# Designing a minibinder against HupE

A phenylalanine on a β-strand of the hydrogenase accessory protein HupE, from Gammaproteobacteria, offers its ring to a binder, with a histidine and acidic side chains nearby. Our 63-residue minibinder lays a helix across this surface.

Target sequence: MSTGLSQIGVRVVDAKTGNVPLLLTEIRHAVERLLDSGETHVIDLLALPLAPGEDKRIEQALGRGEASARVDALGPSEFQETAFAGVWLVTHFNAAGEIVGRFVEIAPVPEILQAPEADIRDGLRRLADALSGVNDAQ

Starting binder: GLKLSYDKKDLIVEIEDDNGSEFEFDYDTGKLEQKDKKSDKEYSEDDYQNFTYYAIYYALAHR

Backbone model:
Amino acid sequence: MSTGLSQIGVRVVDAKTGNVPLLLTEIRHAVERLLDSGETHVIDLLALPLAPGEDKRIEQALGRGEASARVDALGPSEFQETAFAGVWLVTHFNAAGEIVGRFVEIAPVPEILQAPEADIRDGLRRLADALSGVNDAQ
Amino acid sequence: GLKLSYDKKDLIVEIEDDNGSEFEFDYDTGKLEQKDKKSDKEYSEDDYQNFTYYAIYYALAHR
Repeated sequence: MSTGLSQIGVRVVDAKTGNVPLLLTEIRHAVERLLDSGETHVIDLLALPLAPGEDKRIEQALGRGEASARVDALGPSEFQETAFAGVWLVTHFNAAGEIVGRFVEIAPVPEILQAPEADIRDGLRRLADALSGVNDAQ
Repeated sequence: GLKLSYDKKDLIVEIEDDNGSEFEFDYDTGKLEQKDKKSDKEYSEDDYQNFTYYAIYYALAHR
């Protein structure tokens, strides 16, 4: 009498719910807070333990809206409105073209697209200098 | 609030919070690390996400 192999009835604890449903749930709560109080929120996508292909599934779930922007600085920074108003996909690259920051930002407009007052004041000084140069050339 | 400073030469943002804890963000690698712990405060995932976001913001604003 042989003891046959008993099939171990292992229920696979599957992470099929993955990060996408969790991310969308957090975004929904953040959008609710944005509407209720004007509170903004940021989710760091690089901090998530993403399985292969989840980054593309996240992009697909978020979709694309009409607005985009690009800031060329230490490397390109790209801002893409998703299919959901107030929900933005933000990607920062270094000079070598590697991603160093990737976020979902919940706000009417991503904060970095707004010129800081200090930059505006510096621009005013440069504008004044440019006007002086033009006037001196008259 | 946070105290930030940016070293343009090394592309490093230093961050100090109200508890005196210190963090460092390296724009070349995208890594945020706690460098000094001067309190018992434990930092949440939301705290680290915000530190990283504002470090990048600060570097770009002061480039």

All structures and shifts in binding here are computed predictions, unconfirmed by measurement. Every change is to the binder, and each mutant is compared with its parent, the best design so far.

## Ile56Leu

Is Ile56Leu a gain, a loss or neutral? A predicted loss. Ile56, in the binder's helix, rests against the target's His92 and Phe103, while the leucine mutant has no reliable pose. The two side chains are the same size, so the fit probably depends on shape.

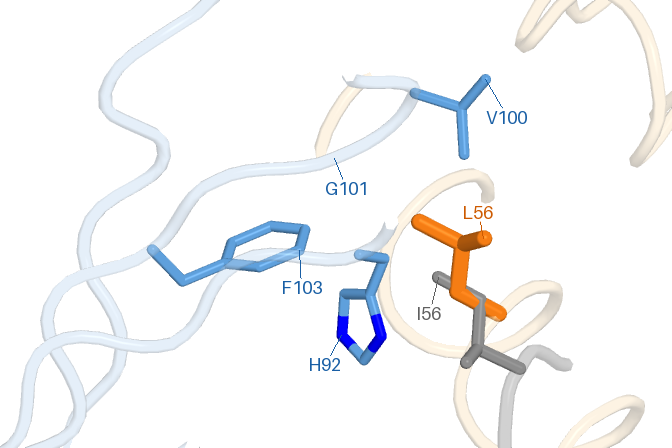
Ile56Leu beside the target's His92 and Phe103, with the old side chain gray, the new one orange and target residues blue. These views use one predicted model apiece and draw its polar contacts as dashes; a bond that most other predictions lack is treated as absent in the text.

## Tyr27Gly + Tyr54Thr

Does Tyr27Gly + Tyr54Thr bind better or worse than the parent? Worse, in the prediction. Loop residue Tyr27 covers the target's Leu74, Asn94 and Val100, and helix residue Tyr54 hydrogen-bonds to its Glu111. With both rings gone, the binder cannot be placed confidently, and either change could be responsible.

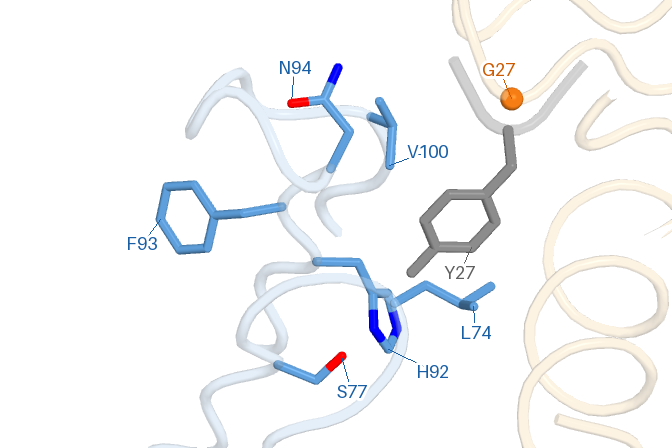
Tyr27Gly, laid onto the parent's pose, near the target's Leu74, Asn94 and Val100.

## Ala61Arg

What verdict does Ala61Arg earn? Favourable; predicted binding goes up. Near the helix's end, alanine only grazes the target's Pro116 and Asp119. Arginine's long, charged side chain reaches further: it forms a salt bridge with Asp119, hydrogen-bonds to the backbone of Ile112 and Gln114, and leans on Ile112 and Pro116. This mutant becomes the parent.

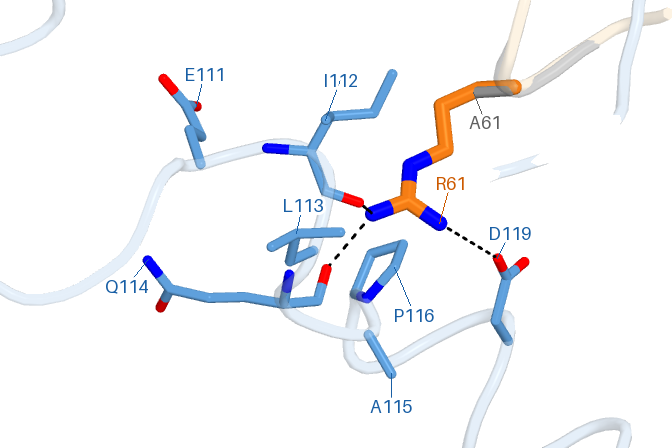
Ala61Arg with the target's Ile112, Gln114, Pro116 and Asp119.

## Tyr53Asn

A colleague thinks Tyr53Asn binds more poorly than the parent; does the prediction agree? Yes, by a wide margin. Tyr53 lies along the target's Val42, Phe103 and Glu105, hydrogen-bonding to the glutamate. The mutant yields no dependable pose, plausibly because a short, polar asparagine cannot cover that largely nonpolar patch.

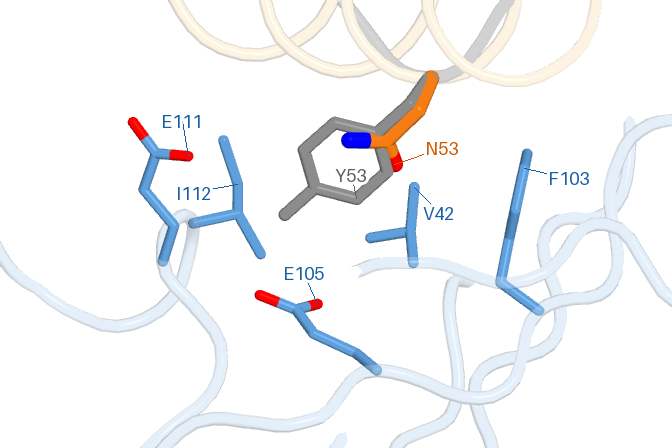
Tyr53Asn facing the target's Val42, Phe103 and Glu105.

## Arg61Ala + Arg63His

Does Arg61Ala + Arg63His count as gain, loss or neutral? Neutral, as modelled, so the parent stays. Alanine gives up Arg61's contacts, while histidine at the binder's tip touches the target's Ala73 and Leu74 just as Arg63 does. Histidine may offset the lost arginine, but the contacts do not show how.

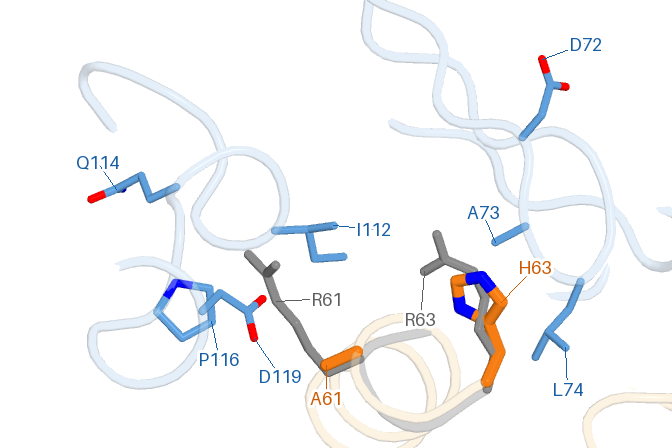
Arg61Ala + Arg63His near the target's Ala73, Leu74, Ile112 and Asp119.

## Phe25Asn

Does Phe25Asn leave binding better or worse? Far worse, by prediction. Phe25, on the binder's third strand, only brushes the target's Val100, yet the mutant has no trustworthy pose. So small a contact hardly explains this; perhaps the ring supports the binder's own fold.

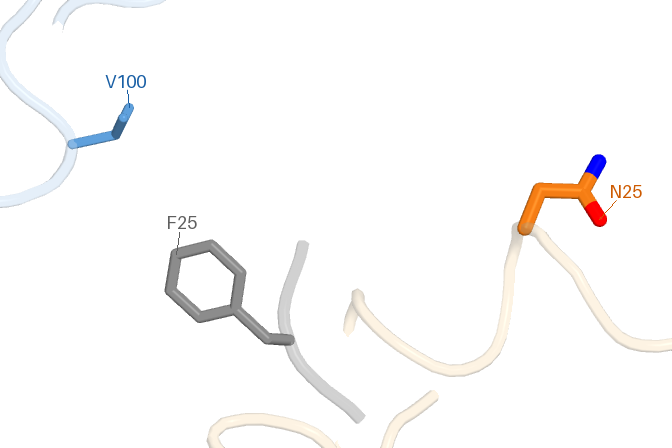
Phe25Asn, laid onto the parent's pose, beside the target's Val100.

## Tyr57Ile + Leu60Ile

What is the verdict on Tyr57Ile + Leu60Ile? Favourable; computed binding rises. Ile57 keeps the tyrosine's contacts with the target's Glu111 and Ile112, and Ile60 stays on Ile112 while trading Leu74 for Ala73. The binder's Arg61 loses its salt bridge and moves a backbone hydrogen bond from Ile112 to Glu111, and Tyr54 lets go of Glu111.

A snugger nonpolar fit may outweigh these polar losses, though neither isoleucine can be credited alone. Both are carried forward.

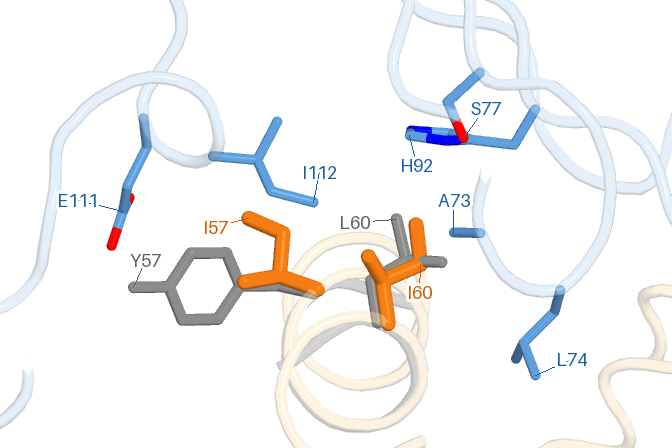
Tyr57Ile + Leu60Ile around the target's Ala73, Leu74, Glu111 and Ile112.

## Tyr6Met + Ile60Phe

Is it true, as a colleague suspects, that Tyr6Met + Ile60Phe binds more poorly? Yes, the predicted drop is large. On the binder's first strand, Met6 loses the tyrosine's faint contact with the target's Leu74. Phe60 adds the target's Val71 to Ala73 and Ile112, so extra contact is no guarantee of improvement. The ring may crowd the site, or the fold may miss Tyr6.

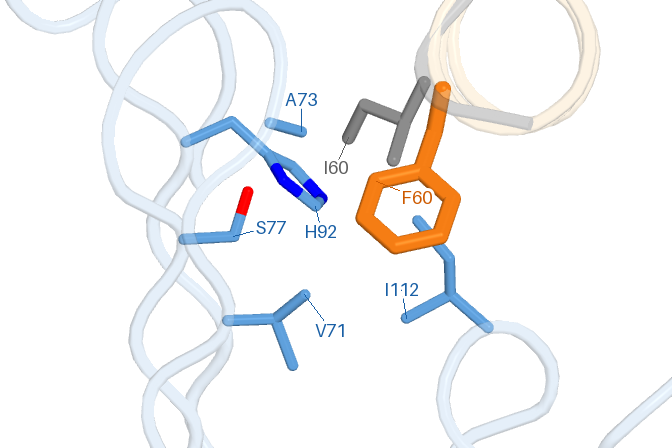
Ile60Phe among the target's Val71, Ala73 and Ile112.

## Tyr6Phe + Tyr53Leu

Gain, loss or neutral for Tyr6Phe + Tyr53Leu? A large predicted loss. Phe6 settles more firmly on the target's Leu74. Leu53 keeps the target's Val42 and Phe103 but loses Glu105 altogether. Giving up the flat ring at position 53 is a plausible cause, though the change at position 6 may contribute.

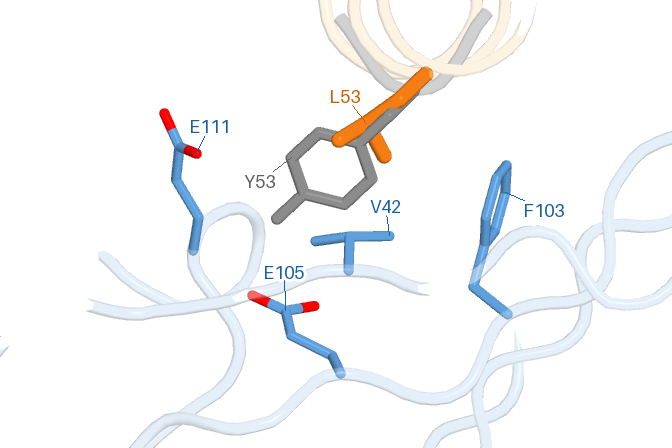
Tyr53Leu opposite the target's Val42, Phe103 and Glu105.

## Tyr27Ile

Is Tyr27Ile better or worse than the parent? Worse, as computed. Isoleucine holds the target's Leu74 but no longer reaches Asn94 or Val100. Elsewhere, the binder's Thr52 meets the target's Phe103, and its Ile60 replaces Arg63 against Leu74. Tyrosine's breadth seems necessary to span this part of the site.

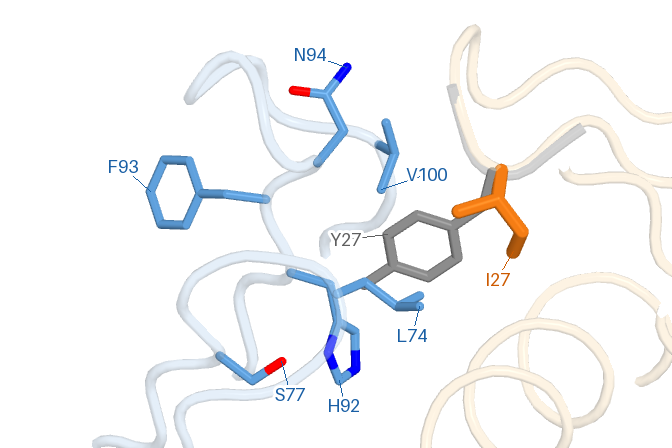
Tyr27Ile near the target's Leu74, Asn94 and Val100.

## Asp28Glu + Gln49Arg

How should we judge Asp28Glu + Gln49Arg? Neutral; predicted binding is about flat, and the parent stays. Loop position 28 hydrogen-bonds to the target's Asn94 through its own backbone, which glutamate preserves. In the helix, Gln49 touches the target's Ile43 and Asp44 and bonds to the Asp44 backbone. Arginine touches Val42 and Asp44 and bonds to the Val42 backbone, apparently an even trade.

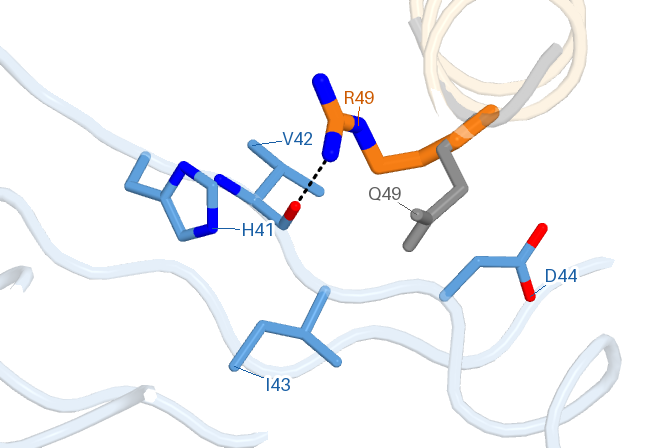
Gln49Arg alongside the target's Val42, Ile43 and Asp44.

## Ile56Val + Ala59Ile

Is a colleague right to expect poorer binding from Ile56Val + Ala59Ile? Yes, much poorer in the model, with no convincing pose. Valine shortens the side chain facing the target's His92 and Phe103, while isoleucine adds bulk where Ala59 skims the target's Leu74. A gap, crowding or both could be at work.

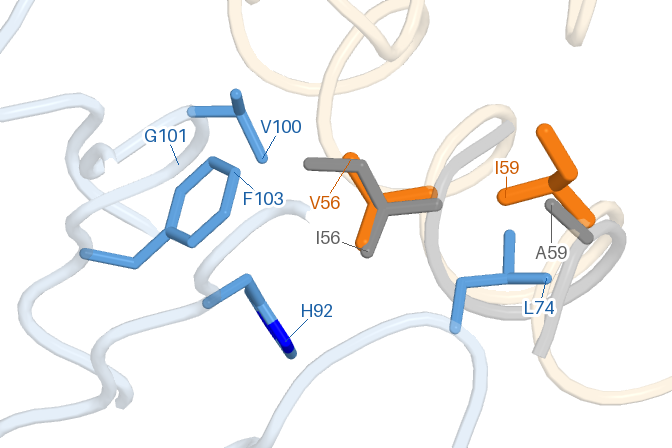
Ile56Val + Ala59Ile with the target's Leu74, His92 and Phe103.

## Tyr6Trp + Ala59Glu

Would you call Tyr6Trp + Ala59Glu a gain, a loss or neutral? A heavy predicted loss. Both original residues lie at the fringe of the target's Leu74, and the mutant's placement is uncertain. A larger ring or a charge may be hard to accommodate by that leucine, but their effects cannot be separated.

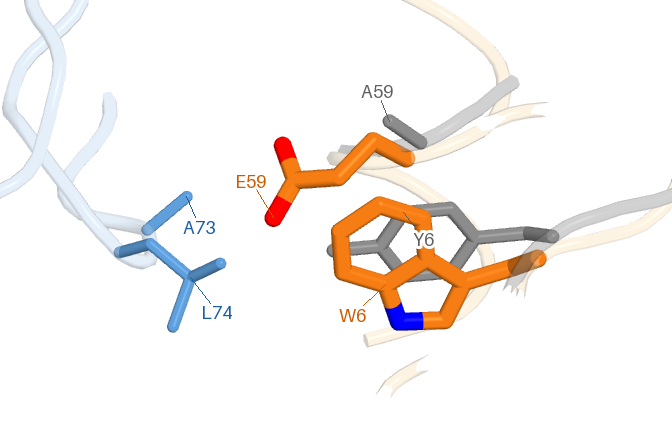
Tyr6Trp + Ala59Glu near the target's Ala73 and Leu74.

## Gln49Ala

Does Gln49Ala bind the target better or worse? Better, the model says. Alanine surrenders glutamine's backbone hydrogen bond and only lightly touches the target's Val42, Asp44 and Phe103, while the binder's Thr52 now rests on Phe103. Alanine may steady the helix or let it sit closer. This mutant is the new parent.

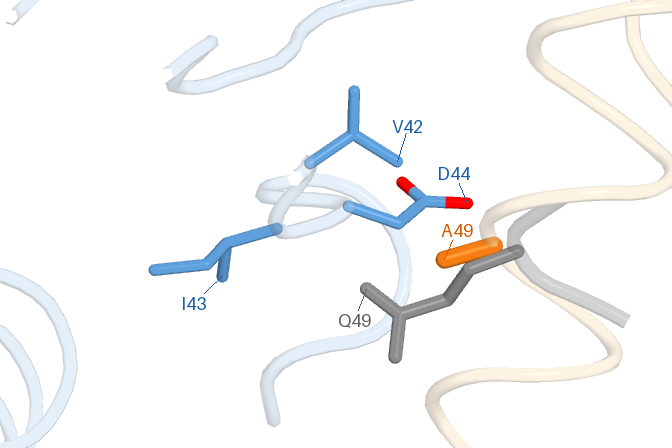
Gln49Ala beside the target's Val42, Ile43 and Asp44.

## Tyr53His

What verdict suits Tyr53His? Neutral; computed binding hardly moves, and tyrosine is retained. Histidine keeps the target's Val42 and Phe103 but loses Glu105, hydrogen bond included. Set beside the asparagine and leucine mutants, this suggests that an aromatic ring matters more here than the bond.

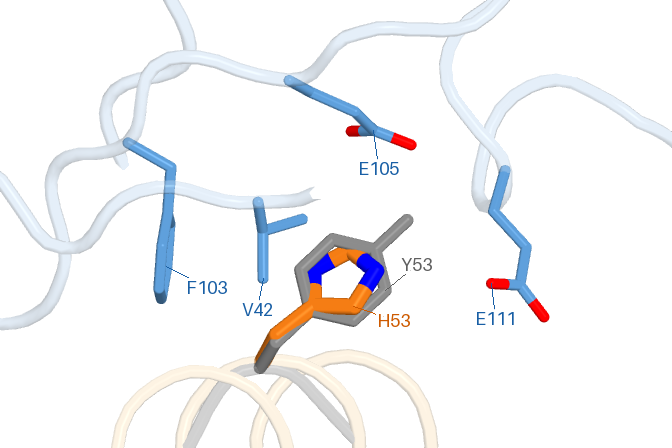
Tyr53His facing the target's Val42, Phe103 and Glu105.

## Thr52Lys + Arg63His

A colleague expects Thr52Lys + Arg63His to bind more poorly; is that so? No, it is predicted to bind more strongly. Lys52 keeps threonine's contact with the target's Phe103, adds a salt bridge with Asp44 and hydrogen-bonds to the Val100 backbone. His63 stays on the target's Ala73 and Leu74, and Tyr54 regains its bond to Glu111.

Lysine's nonpolar stem and charged tip suit an aromatic ring bordered by an acid, although neither change is tested alone. Both are kept.

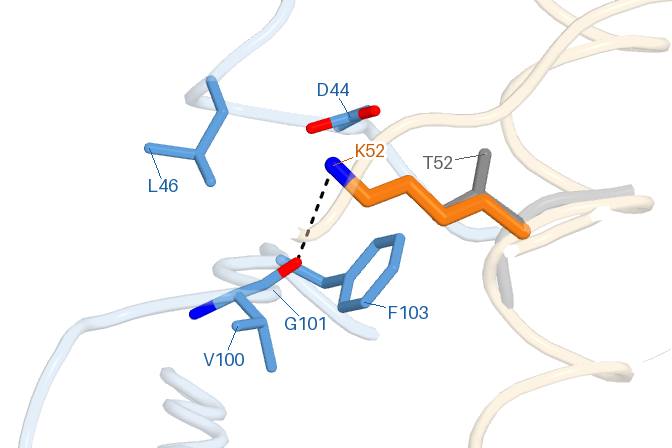
Thr52Lys with the target's Asp44, Val100 and Phe103.

## Tyr27Leu + Asp28Ile

Is Tyr27Leu + Asp28Ile a gain, a loss or neutral? A modelled loss. In this parent Tyr27 spans the target's Leu74 and Val100; leucine reaches only Leu74. Ile28 preserves the backbone bond to the target's Asn94. The binder's Ala49 and Ile60 gain packing on Asp44 and Leu74 respectively, but Lys52 loses its bond to Val100 and His63 leaves Ala73. The result fits a need for the ring at position 27, though Ile28 may share the blame.

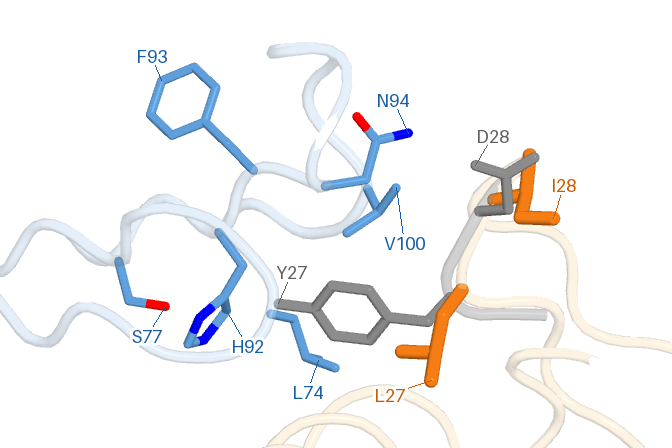
Tyr27Leu + Asp28Ile near the target's Leu74, Asn94 and Val100.

## What HupE wants from a binder

The best design carries Gln49Ala + Thr52Lys + Tyr57Ile + Leu60Ile + Ala61Arg + Arg63His. It has a confidently modelled interface and is predicted to bind far better than the start.

Final binder: GLKLSYDKKDLIVEIEDDNGSEFEFDYDTGKLEQKDKKSDKEYSEDDYANFKYYAIIYAIRHH

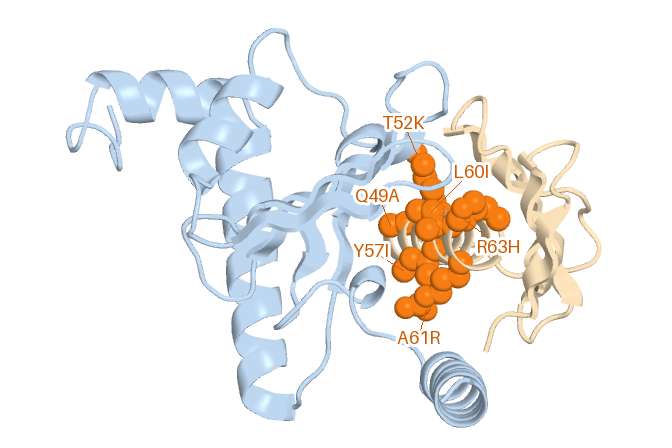
The final complex, with the target pale blue, the binder pale orange and side chains that differ from the start as orange spheres.

Around the target's Phe103, the predictions favor an aromatic ring at binder position 53, isoleucine at 56, a small residue at 49 and lysine at 52 reaching the target's Asp44. Around the target's Ile112, they favor isoleucines at 57 and 60, taken as a pair, with arginine at 61 bonding to nearby backbone. In the binder's loop, they favor Tyr27 bridging the target's Leu74 and Val100, while position 28 contributes through its backbone.

They discourage losing the rings at binder positions 25, 27 and 53, or reshaping Ile56. Replacing Tyr6, enlarging Ala59 and putting phenylalanine at 60 also look risky, though each is seen only alongside another change.